# Side-chain swaps in a minibinder against D-aminoacyl-tRNA deacylase

The target is D-aminoacyl-tRNA deacylase from Teredinibacter turnerae.

Target sequence: MKVLIQRVTQAAVDVDSITIGQIDAGILALVGVEKQDNRETLGRMAQKLLKYRIFPDSEGKMNLSLTDTGGGLLVVSQFTLAADTRKGLRPSFSSSAPPDLARSLFDEFVAALRAQHPNVETGRFGADMKVRLINDGPVTFMLES

Starting binder sequence: GEFKIEYGIDLNPYAPEPRFSVTMSYPADSDATDDQIYERILALDEILLEAIAEHRRLRKEAAQ

Structure prediction before any mutation:
Amino acid sequence: MKVLIQRVTQAAVDVDSITIGQIDAGILALVGVEKQDNRETLGRMAQKLLKYRIFPDSEGKMNLSLTDTGGGLLVVSQFTLAADTRKGLRPSFSSSAPPDLARSLFDEFVAALRAQHPNVETGRFGADMKVRLINDGPVTFMLES
Amino acid sequence: GEFKIEYGIDLNPYAPEPRFSVTMSYPADSDATDDQIYERILALDEILLEAIAEHRRLRKEAAQ
Repeated sequence: MKVLIQRVTQAAVDVDSITIGQIDAGILALVGVEKQDNRETLGRMAQKLLKYRIFPDSEGKMNLSLTDTGGGLLVVSQFTLAADTRKGLRPSFSSSAPPDLARSLFDEFVAALRAQHPNVETGRFGADMKVRLINDGPVTFMLES
Repeated sequence: GEFKIEYGIDLNPYAPEPRFSVTMSYPADSDATDDQIYERILALDEILLEAIAEHRRLRKEAAQ
């Protein structure tokens, strides 16, 4: 699975102009689940995300994790379009999971995060989402498992 | 629908940090792949790094 993280001073998800999830200072995580993902890969990524040292300590060095700061985590699934026969090609080489599997894996990933971190907010899987953020940095990393 | 990134950059030289506001639109029927979305977000970071450099220049001028 791939997770793109951005350090933010605030972030929110709007659906139909209604804010359905928001955080103050913390991490916005854009999650792309893949068809080979399972409980072990999701658990490893959850731990890696929460422990990744991207927050400044008292000396201004990036030595603190989200777990250390207790900040917010906003988790948004990227819903990869399932094969569209109108395009003429099935993405047989795509690493992305089909929609139903992606929803299940995403829900399991969110559950793994919530087991370890109290301030976890999410978007709405399968909805038209607008994600708003104030970047803190920028500090952006691609995490892979 | 189309995945979109809209952003605003505030380079106020009297603020200690620039401000970067970002809105990303994720339509349910988007045909963008995860990799395409990630590449566009990473490309935005390059723009923001240039804006940080410009903010430092503007702050130096404002201090004169």

Every structure and outcome described here is a computed prediction, and none rests on a binding measurement.

## Round 1: D to W at position 35

Swapping D to W at position 35, in the binder's helix, is predicted to be very harmful. In the starting design, D35 forms a salt bridge with the target's K2, whereas the variant cannot be placed on the target with confidence. Tryptophan both removes the negative charge and adds a bulky ring, and either could be responsible. The starting design remains the incumbent, the best design so far.

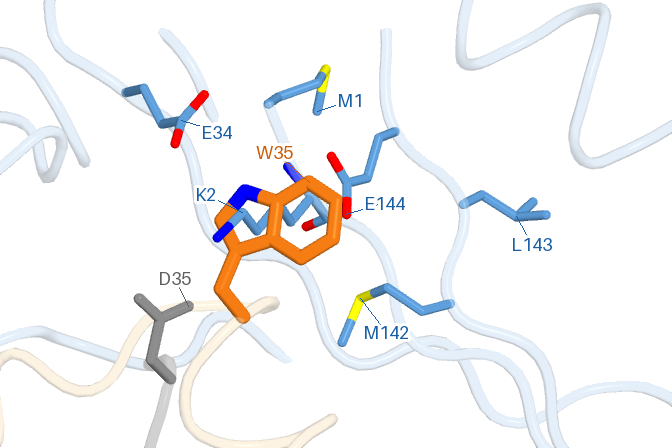
D to W at position 35, overlaid on the earlier pose, with the old side chain in gray, the new one in orange and target residues M1, K2, E34, M142, L143 and E144 in blue. Each close-up shows one of several predicted models, with close polar atoms joined by dashes; the text follows the consensus of the predictions, so the two can differ.

## Round 2: S to T at position 25

The swap of S to T at position 25, in the binder's second strand, is predicted to be harmless, with no clear gain. Both side chains carry a hydroxyl, and both form a hydrogen bond with the target's K130. Threonine's extra methyl group finds no new partner, and the incumbent keeps S25.

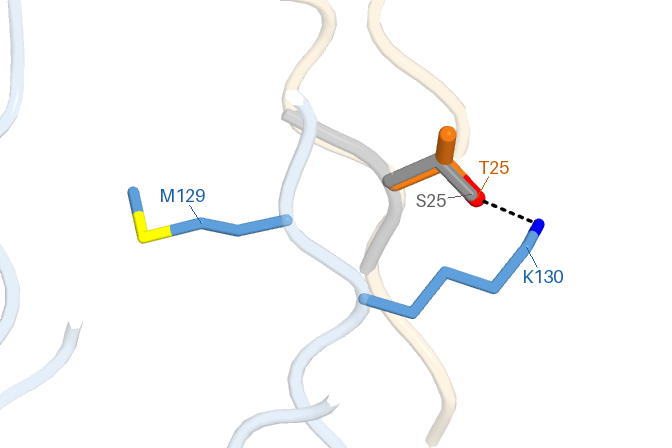
S to T at position 25, beside target residues M129 and K130.

## Round 3: Y to L at position 26

Changing Y to L at position 26, in the same strand, is predicted to be helpful. Y26 lies against the target's L30, M129 and V131 and shares a backbone hydrogen bond with M129. Leucine keeps that bond and still touches M129 and V131, but gives up L30, while binder A28 loses contact with target A127.

These losses do not explain the gain, though a smaller nonpolar side chain may fit this hydrophobic patch more easily. The variant with L26 becomes the incumbent.

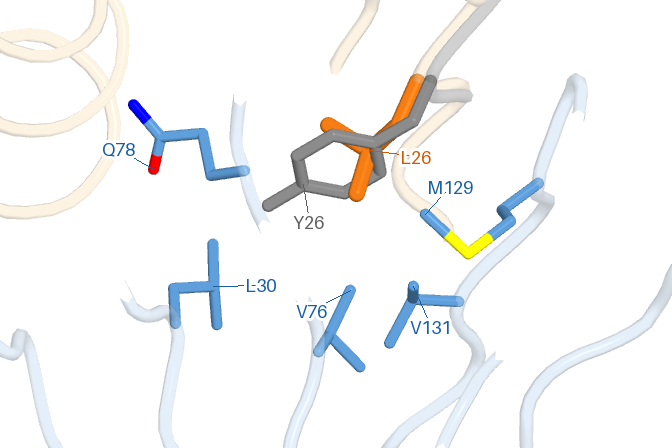
Y to L at position 26, with target residues L30, V76, Q78, M129 and V131.

## Round 4: Y to T at position 38

In the binder's helix, Y to T at position 38 is predicted to be harmful. The incumbent's Y38 hydrogen-bonds to the target backbone at K2, L30 and G32 and rests against K2, L4 and M142. Threonine retains only the contact with M142. It also has a hydroxyl, but is probably too short to bring it to the target backbone. Y38 stays.

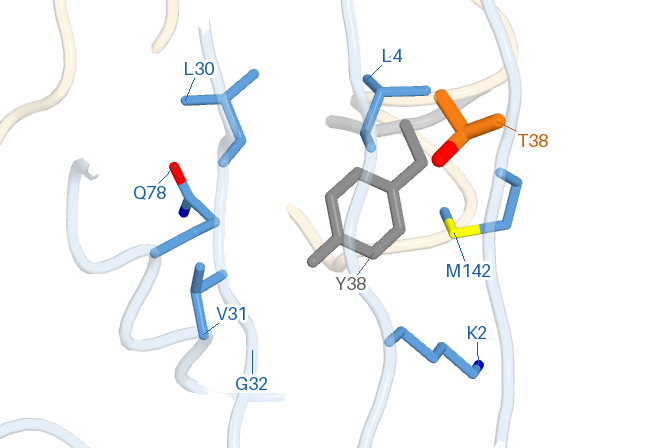
Y to T at position 38, among target residues K2, L4, L30, G32 and M142.

## Round 5: Y to H at position 38

The swap of Y to H at position 38 is predicted to be severely harmful. Where tyrosine bonds to the target backbone and packs against nearby side chains, the histidine variant has no reliable bound arrangement. Histidine is aromatic and can form hydrogen bonds, but it is shorter and more polar, so those abilities alone appear insufficient. The incumbent is unchanged.

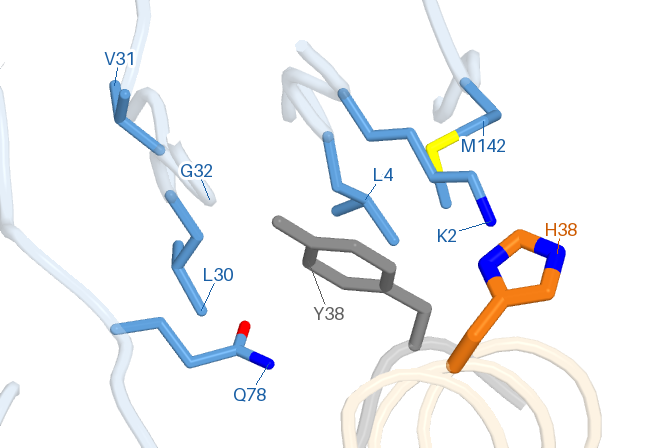
Y to H at position 38, superimposed on the earlier pose near target residues K2, L4, L30, G32 and M142.

## Round 6: Y to L at position 38

Changing Y to L at position 38 is predicted to be very harmful. The variant's placement is too uncertain for its contacts to be read. Leucine could in principle pack against the target's L4 and M142 as tyrosine does, but its side chain cannot form hydrogen bonds. Together, the swaps here suggest that the site favors tyrosine's combination of reach, ring and hydroxyl, and Y38 is retained.

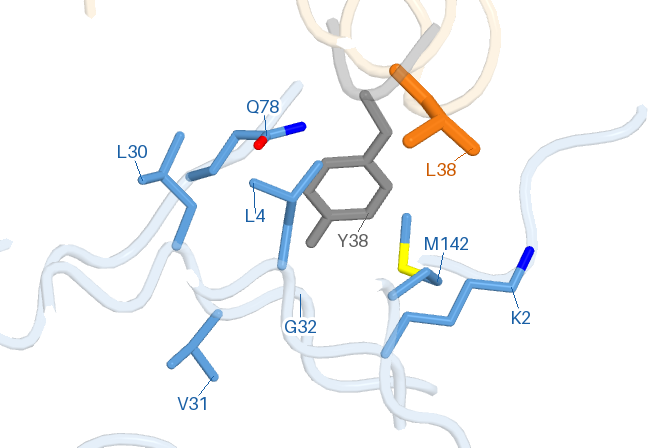
Y to L at position 38, overlaid on the earlier pose with target residues K2, L4, L30, G32 and M142.

## Round 7: I to F at position 37

A harmful effect is predicted for I to F at position 37, also in the helix. I37 touches the target's Q78, whereas phenylalanine meets L30 instead. Elsewhere, binder A28 gains contact with target G126, and binder L48 with target G137. The added contacts do not account for the decline, although they may mean that the larger ring shifts how the binder sits. The incumbent keeps I37.

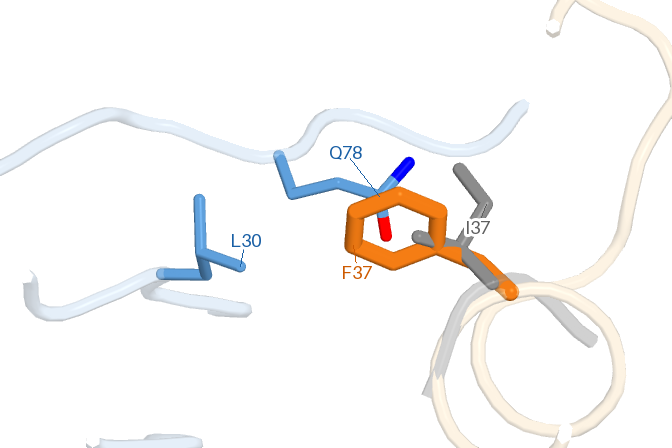
I to F at position 37, with target residues L30 and Q78.

## Round 8: D to M at position 45

Further along the helix, D to M at position 45 is predicted to be strongly harmful. D45 sits against the target's P138 and hydrogen-bonds to T140; with methionine, no dependable complex emerges. A longer, nonpolar side chain is a poor substitute for a carboxylate as a hydrogen-bond acceptor, which is a plausible cause. D45 remains in place.

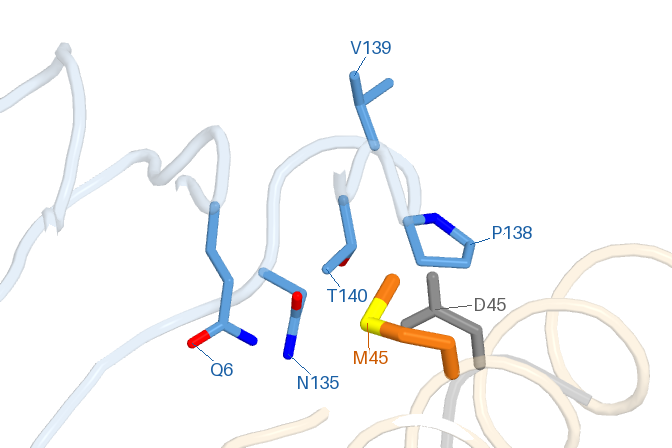
D to M at position 45, set on the earlier pose beside target residues Q6, N135, P138, V139 and T140.

## Round 9: F to P at position 20

Swapping F to P at position 20, in the second strand, is predicted to be very harmful. F20 lies against the target's N135 and pairs with it through a backbone hydrogen bond, while the proline variant has no well-defined position on the target. Proline lacks a backbone amide hydrogen and fits poorly in a regular strand, so it probably disrupts this pairing. The swap is not carried forward.

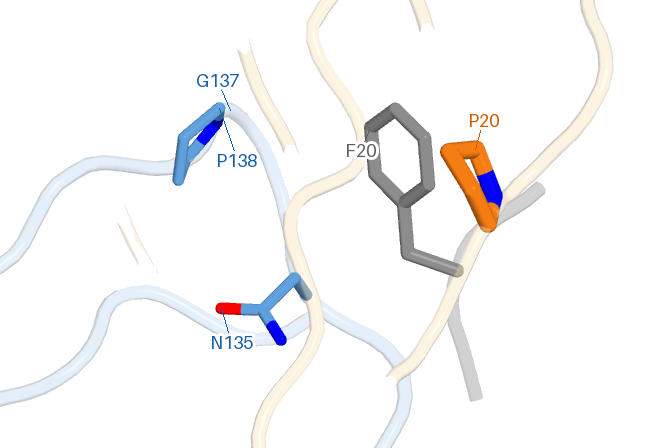
F to P at position 20, superimposed on the earlier pose with target residues N135, G137 and P138.

## Round 10: D to L at position 34

Near the start of the helix, D to L at position 34 is predicted to be helpful. In the incumbent, D34 touches only the target's Q78. Leucine keeps that contact and also reaches the target's K2, L30 and L81, although binder Y38 no longer packs against K2.

The likely benefit is that a nonpolar side chain can cover the target's leucines and the hydrocarbon stem of its lysine, a surface poorly matched to aspartate. L34 joins L26 in the new incumbent.

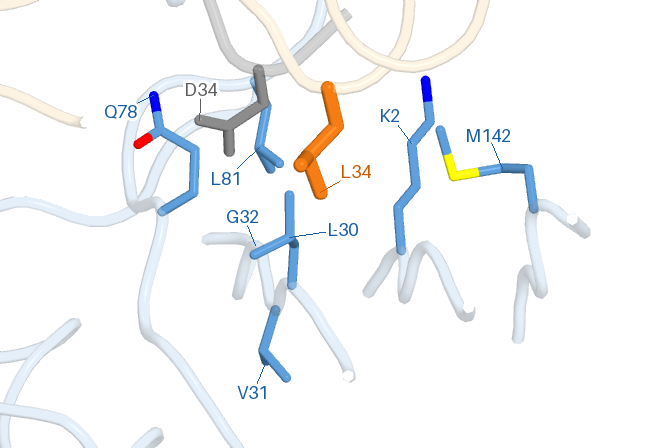
D to L at position 34, among target residues K2, L30, Q78, L81 and M142.

## Round 11: L to F at position 49

The helix swap L to F at position 49 is predicted to be harmful. Either side chain rests on the target's P138, so the ring gains no new partner, and binder F20 stops packing against target N135. The extra bulk may disturb the way the binder's helix and strand meet this part of the target. The incumbent retains L49.

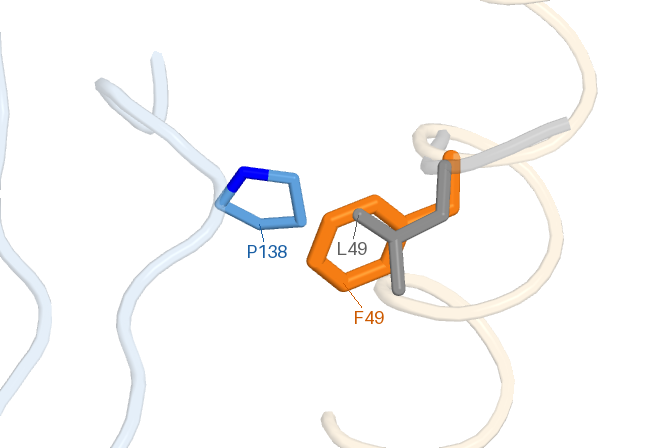
L to F at position 49, next to target residue P138.

## Round 12: L to F at position 42

Changing L to F at position 42, within the helix, is predicted to be harmful. L42 touches the target's T140, and phenylalanine extends this to L4 and M142, while binder L26 picks up target Q78. The contacts alone do not explain the result; the rigid ring may crowd the site. L42 is kept.

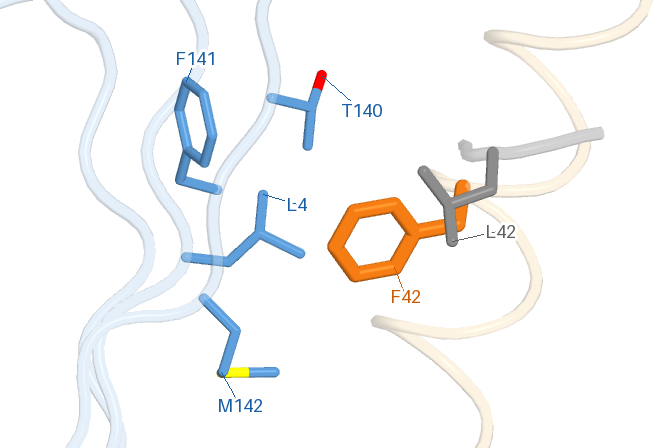
L to F at position 42, with target residues L4, T140, F141 and M142.

## Round 13: L to H at position 48

The swap of L to H at position 48, in the helix, is predicted to be very helpful. Like leucine, histidine lies against the target's N135 and P138, but it also hydrogen-bonds to N135. Binder D45 gains its own hydrogen bond to that residue, while binder L26 loses contact with target V131.

Histidine seems to suit this spot because its flat ring preserves the packing while its nitrogens offer the asparagine a polar partner. The resulting network around N135 plausibly explains the large gain. The incumbent now carries L26, L34 and H48.

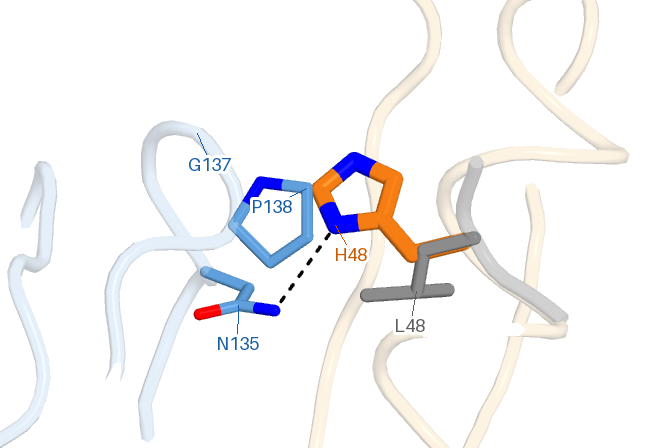
L to H at position 48, beside target residues N135, G137 and P138.

## Round 14: L to P at position 49

A harmful outcome is predicted for L to P at position 49. Leucine's contact with the target's P138 disappears, and proline makes no lasting contact of its own. Binder Y38 gains target F141, but binder F20 and I41 stop packing against target N135 and L4, respectively, and binder D45 loses its hydrogen bond to N135. Such widespread changes are consistent with proline distorting the helix. L49 stays.

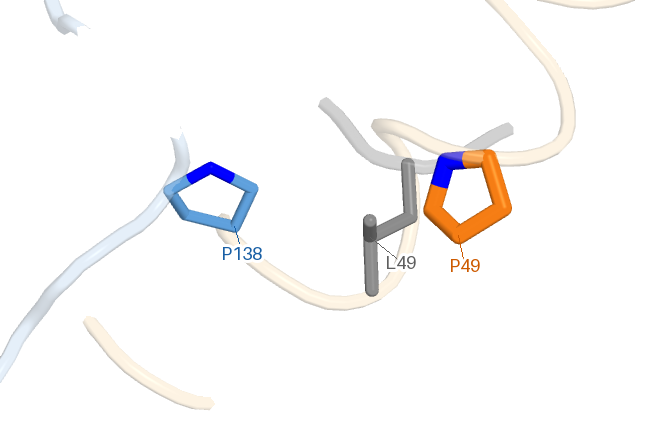
L to P at position 49, with target residue P138.

## Round 15: S to Q at position 25

Back in the second strand, S to Q at position 25 is predicted to be harmless, leaving the design about level with the incumbent. By this stage S25 only grazes the target's M129 and K130. The longer glutamine settles against K130 without evident benefit, which suggests that this side chain contributes little. S25 is retained.

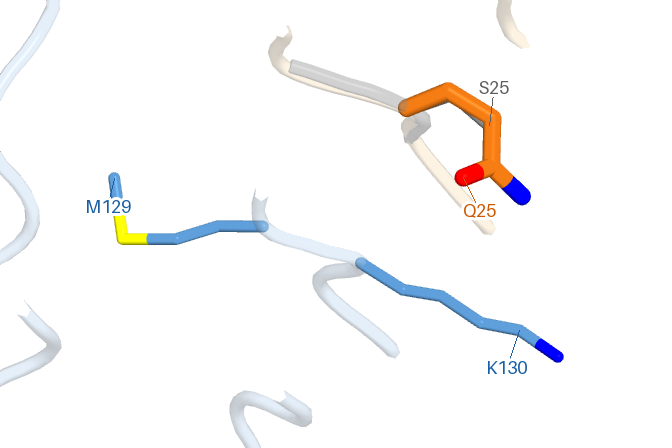
S to Q at position 25, near target residues M129 and K130.

## Round 16: A to H at position 28

Swapping A to H at position 28, in the loop between strand and helix, is predicted to be harmless but no improvement. Histidine preserves alanine's contacts with the target's G126 and A127 and its backbone hydrogen bond to D128. It adds another hydrogen bond to D128, and binder L34 gains target M142. The new bond may do little more than replace one with water. The incumbent keeps A28.

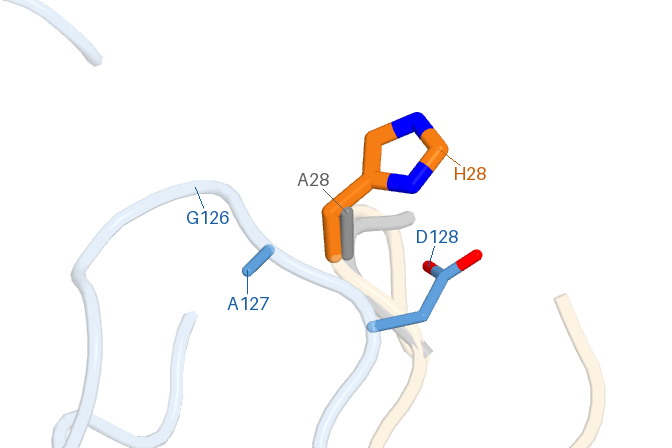
A to H at position 28, with target residues G126, A127 and D128.

## Round 17: D to M at position 29

In the same loop, D to M at position 29 is predicted to be harmless, with little net effect. D29 lies near the target's D128, which is also negatively charged. Methionine removes that pairing and rests against the target's F79 and L81. The backbone of binder S30 gains hydrogen bonds to target F79 and T80, and binder Y38 meets target F141. These changes look favorable, so the contacts leave the even result unexplained. D29 stays.

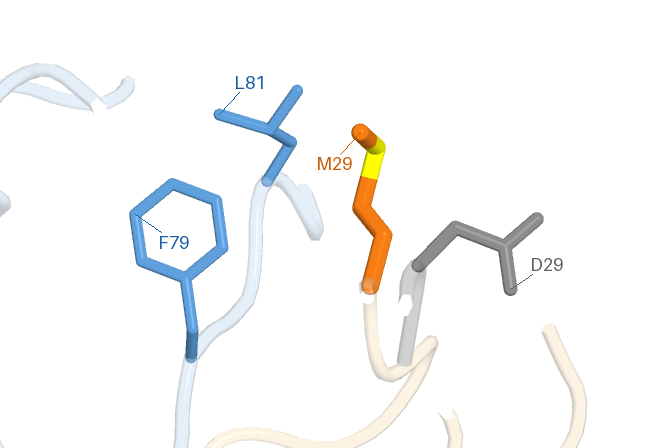
D to M at position 29, beside target residues F79 and L81.

## Round 18: P to A at position 27

The loop swap P to A at position 27 is predicted to be harmless and essentially neutral. Proline only brushes the target's A127 and D128, and alanine has a similarly faint contact with D128. Neither proline's ring nor its stiffness appears important here. The incumbent is unchanged.

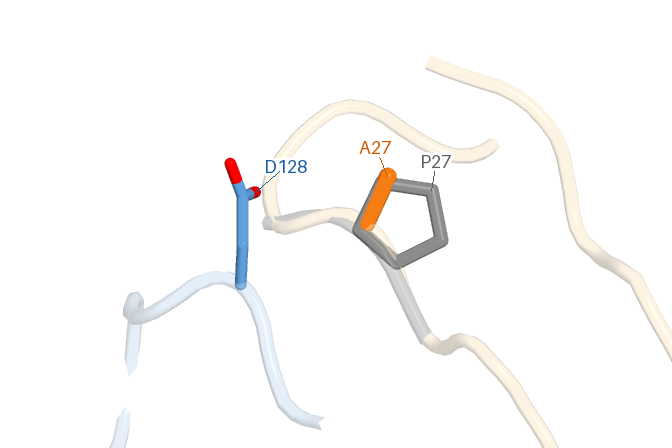
P to A at position 27, near target residue D128.

## Round 19: V to E at position 22

Changing V to E at position 22, in the second strand, is predicted to be harmless, without any clear advantage. Glutamate keeps valine's packing and backbone hydrogen bond with the target's L133 and adds hydrogen bonds to Q6 and N135. Binder S25 also bonds to target K130, but binder D45 and H48 lose their bonds to N135. The target's asparagine seems simply to exchange partners, and V22 is kept.

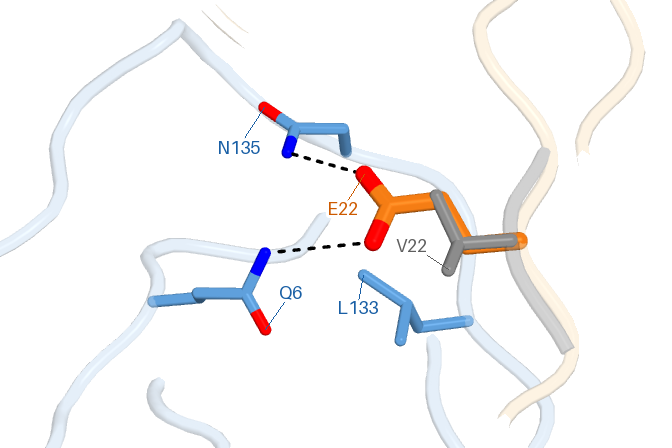
V to E at position 22, with target residues Q6, L133 and N135.

## The resulting design

The best design overall is the incumbent from round 13, which combines Y to L at position 26, D to L at position 34 and L to H at position 48. It is predicted to be far better than the starting design, and its interface is modelled with confidence.

Final binder sequence: GEFKIEYGIDLNPYAPEPRFSVTMSLPADSDATLDQIYERILALDEIHLEAIAEHRRLRKEAAQ

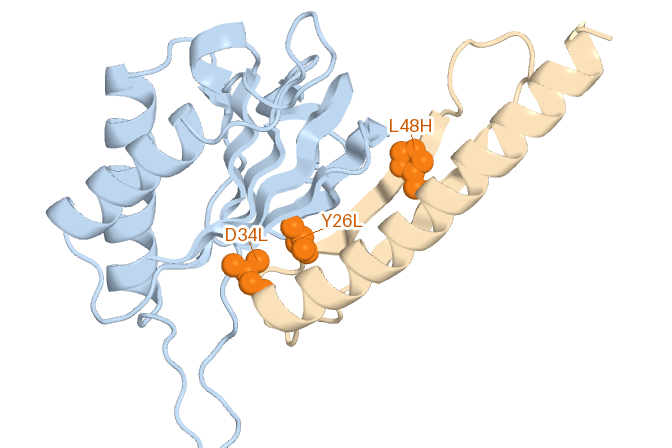
The whole final complex, with the target in pale blue, the binder in pale orange and the side chains that differ from the start as orange spheres.

## What this target wants from a binder

The predictions favor a strand and a helix acting together. Binder positions 20, 22, 24 and 26 pair through their backbones with the target's N135, L133, V131 and M129. Along this strand, binder M24 supplies nonpolar packing against target L30 and V131, and leucine is preferred to tyrosine at position 26.

On the helix, the predictions favor leucine at position 34, against target L30, and aspartate at position 35, opposite target K2. Tyrosine outperforms every alternative tried at position 38, although in the final model it packs against target L4, T140 and M142 without its earlier hydrogen bonds. Aspartate at position 45 and histidine at position 48 provide polar partners for target N135 while covering P138. Positions 37, 42 and 49 do best with medium-sized aliphatic side chains.

The predictions argue against phenylalanine at those aliphatic positions, proline at position 20 or 49, tryptophan at position 35 and methionine at position 45. Positions 22, 25, 27, 28 and 29 tolerate the swaps tried but gain nothing clear from them, even where contacts are added. Matching the size and polarity of each site appears to matter more than touching more of the target.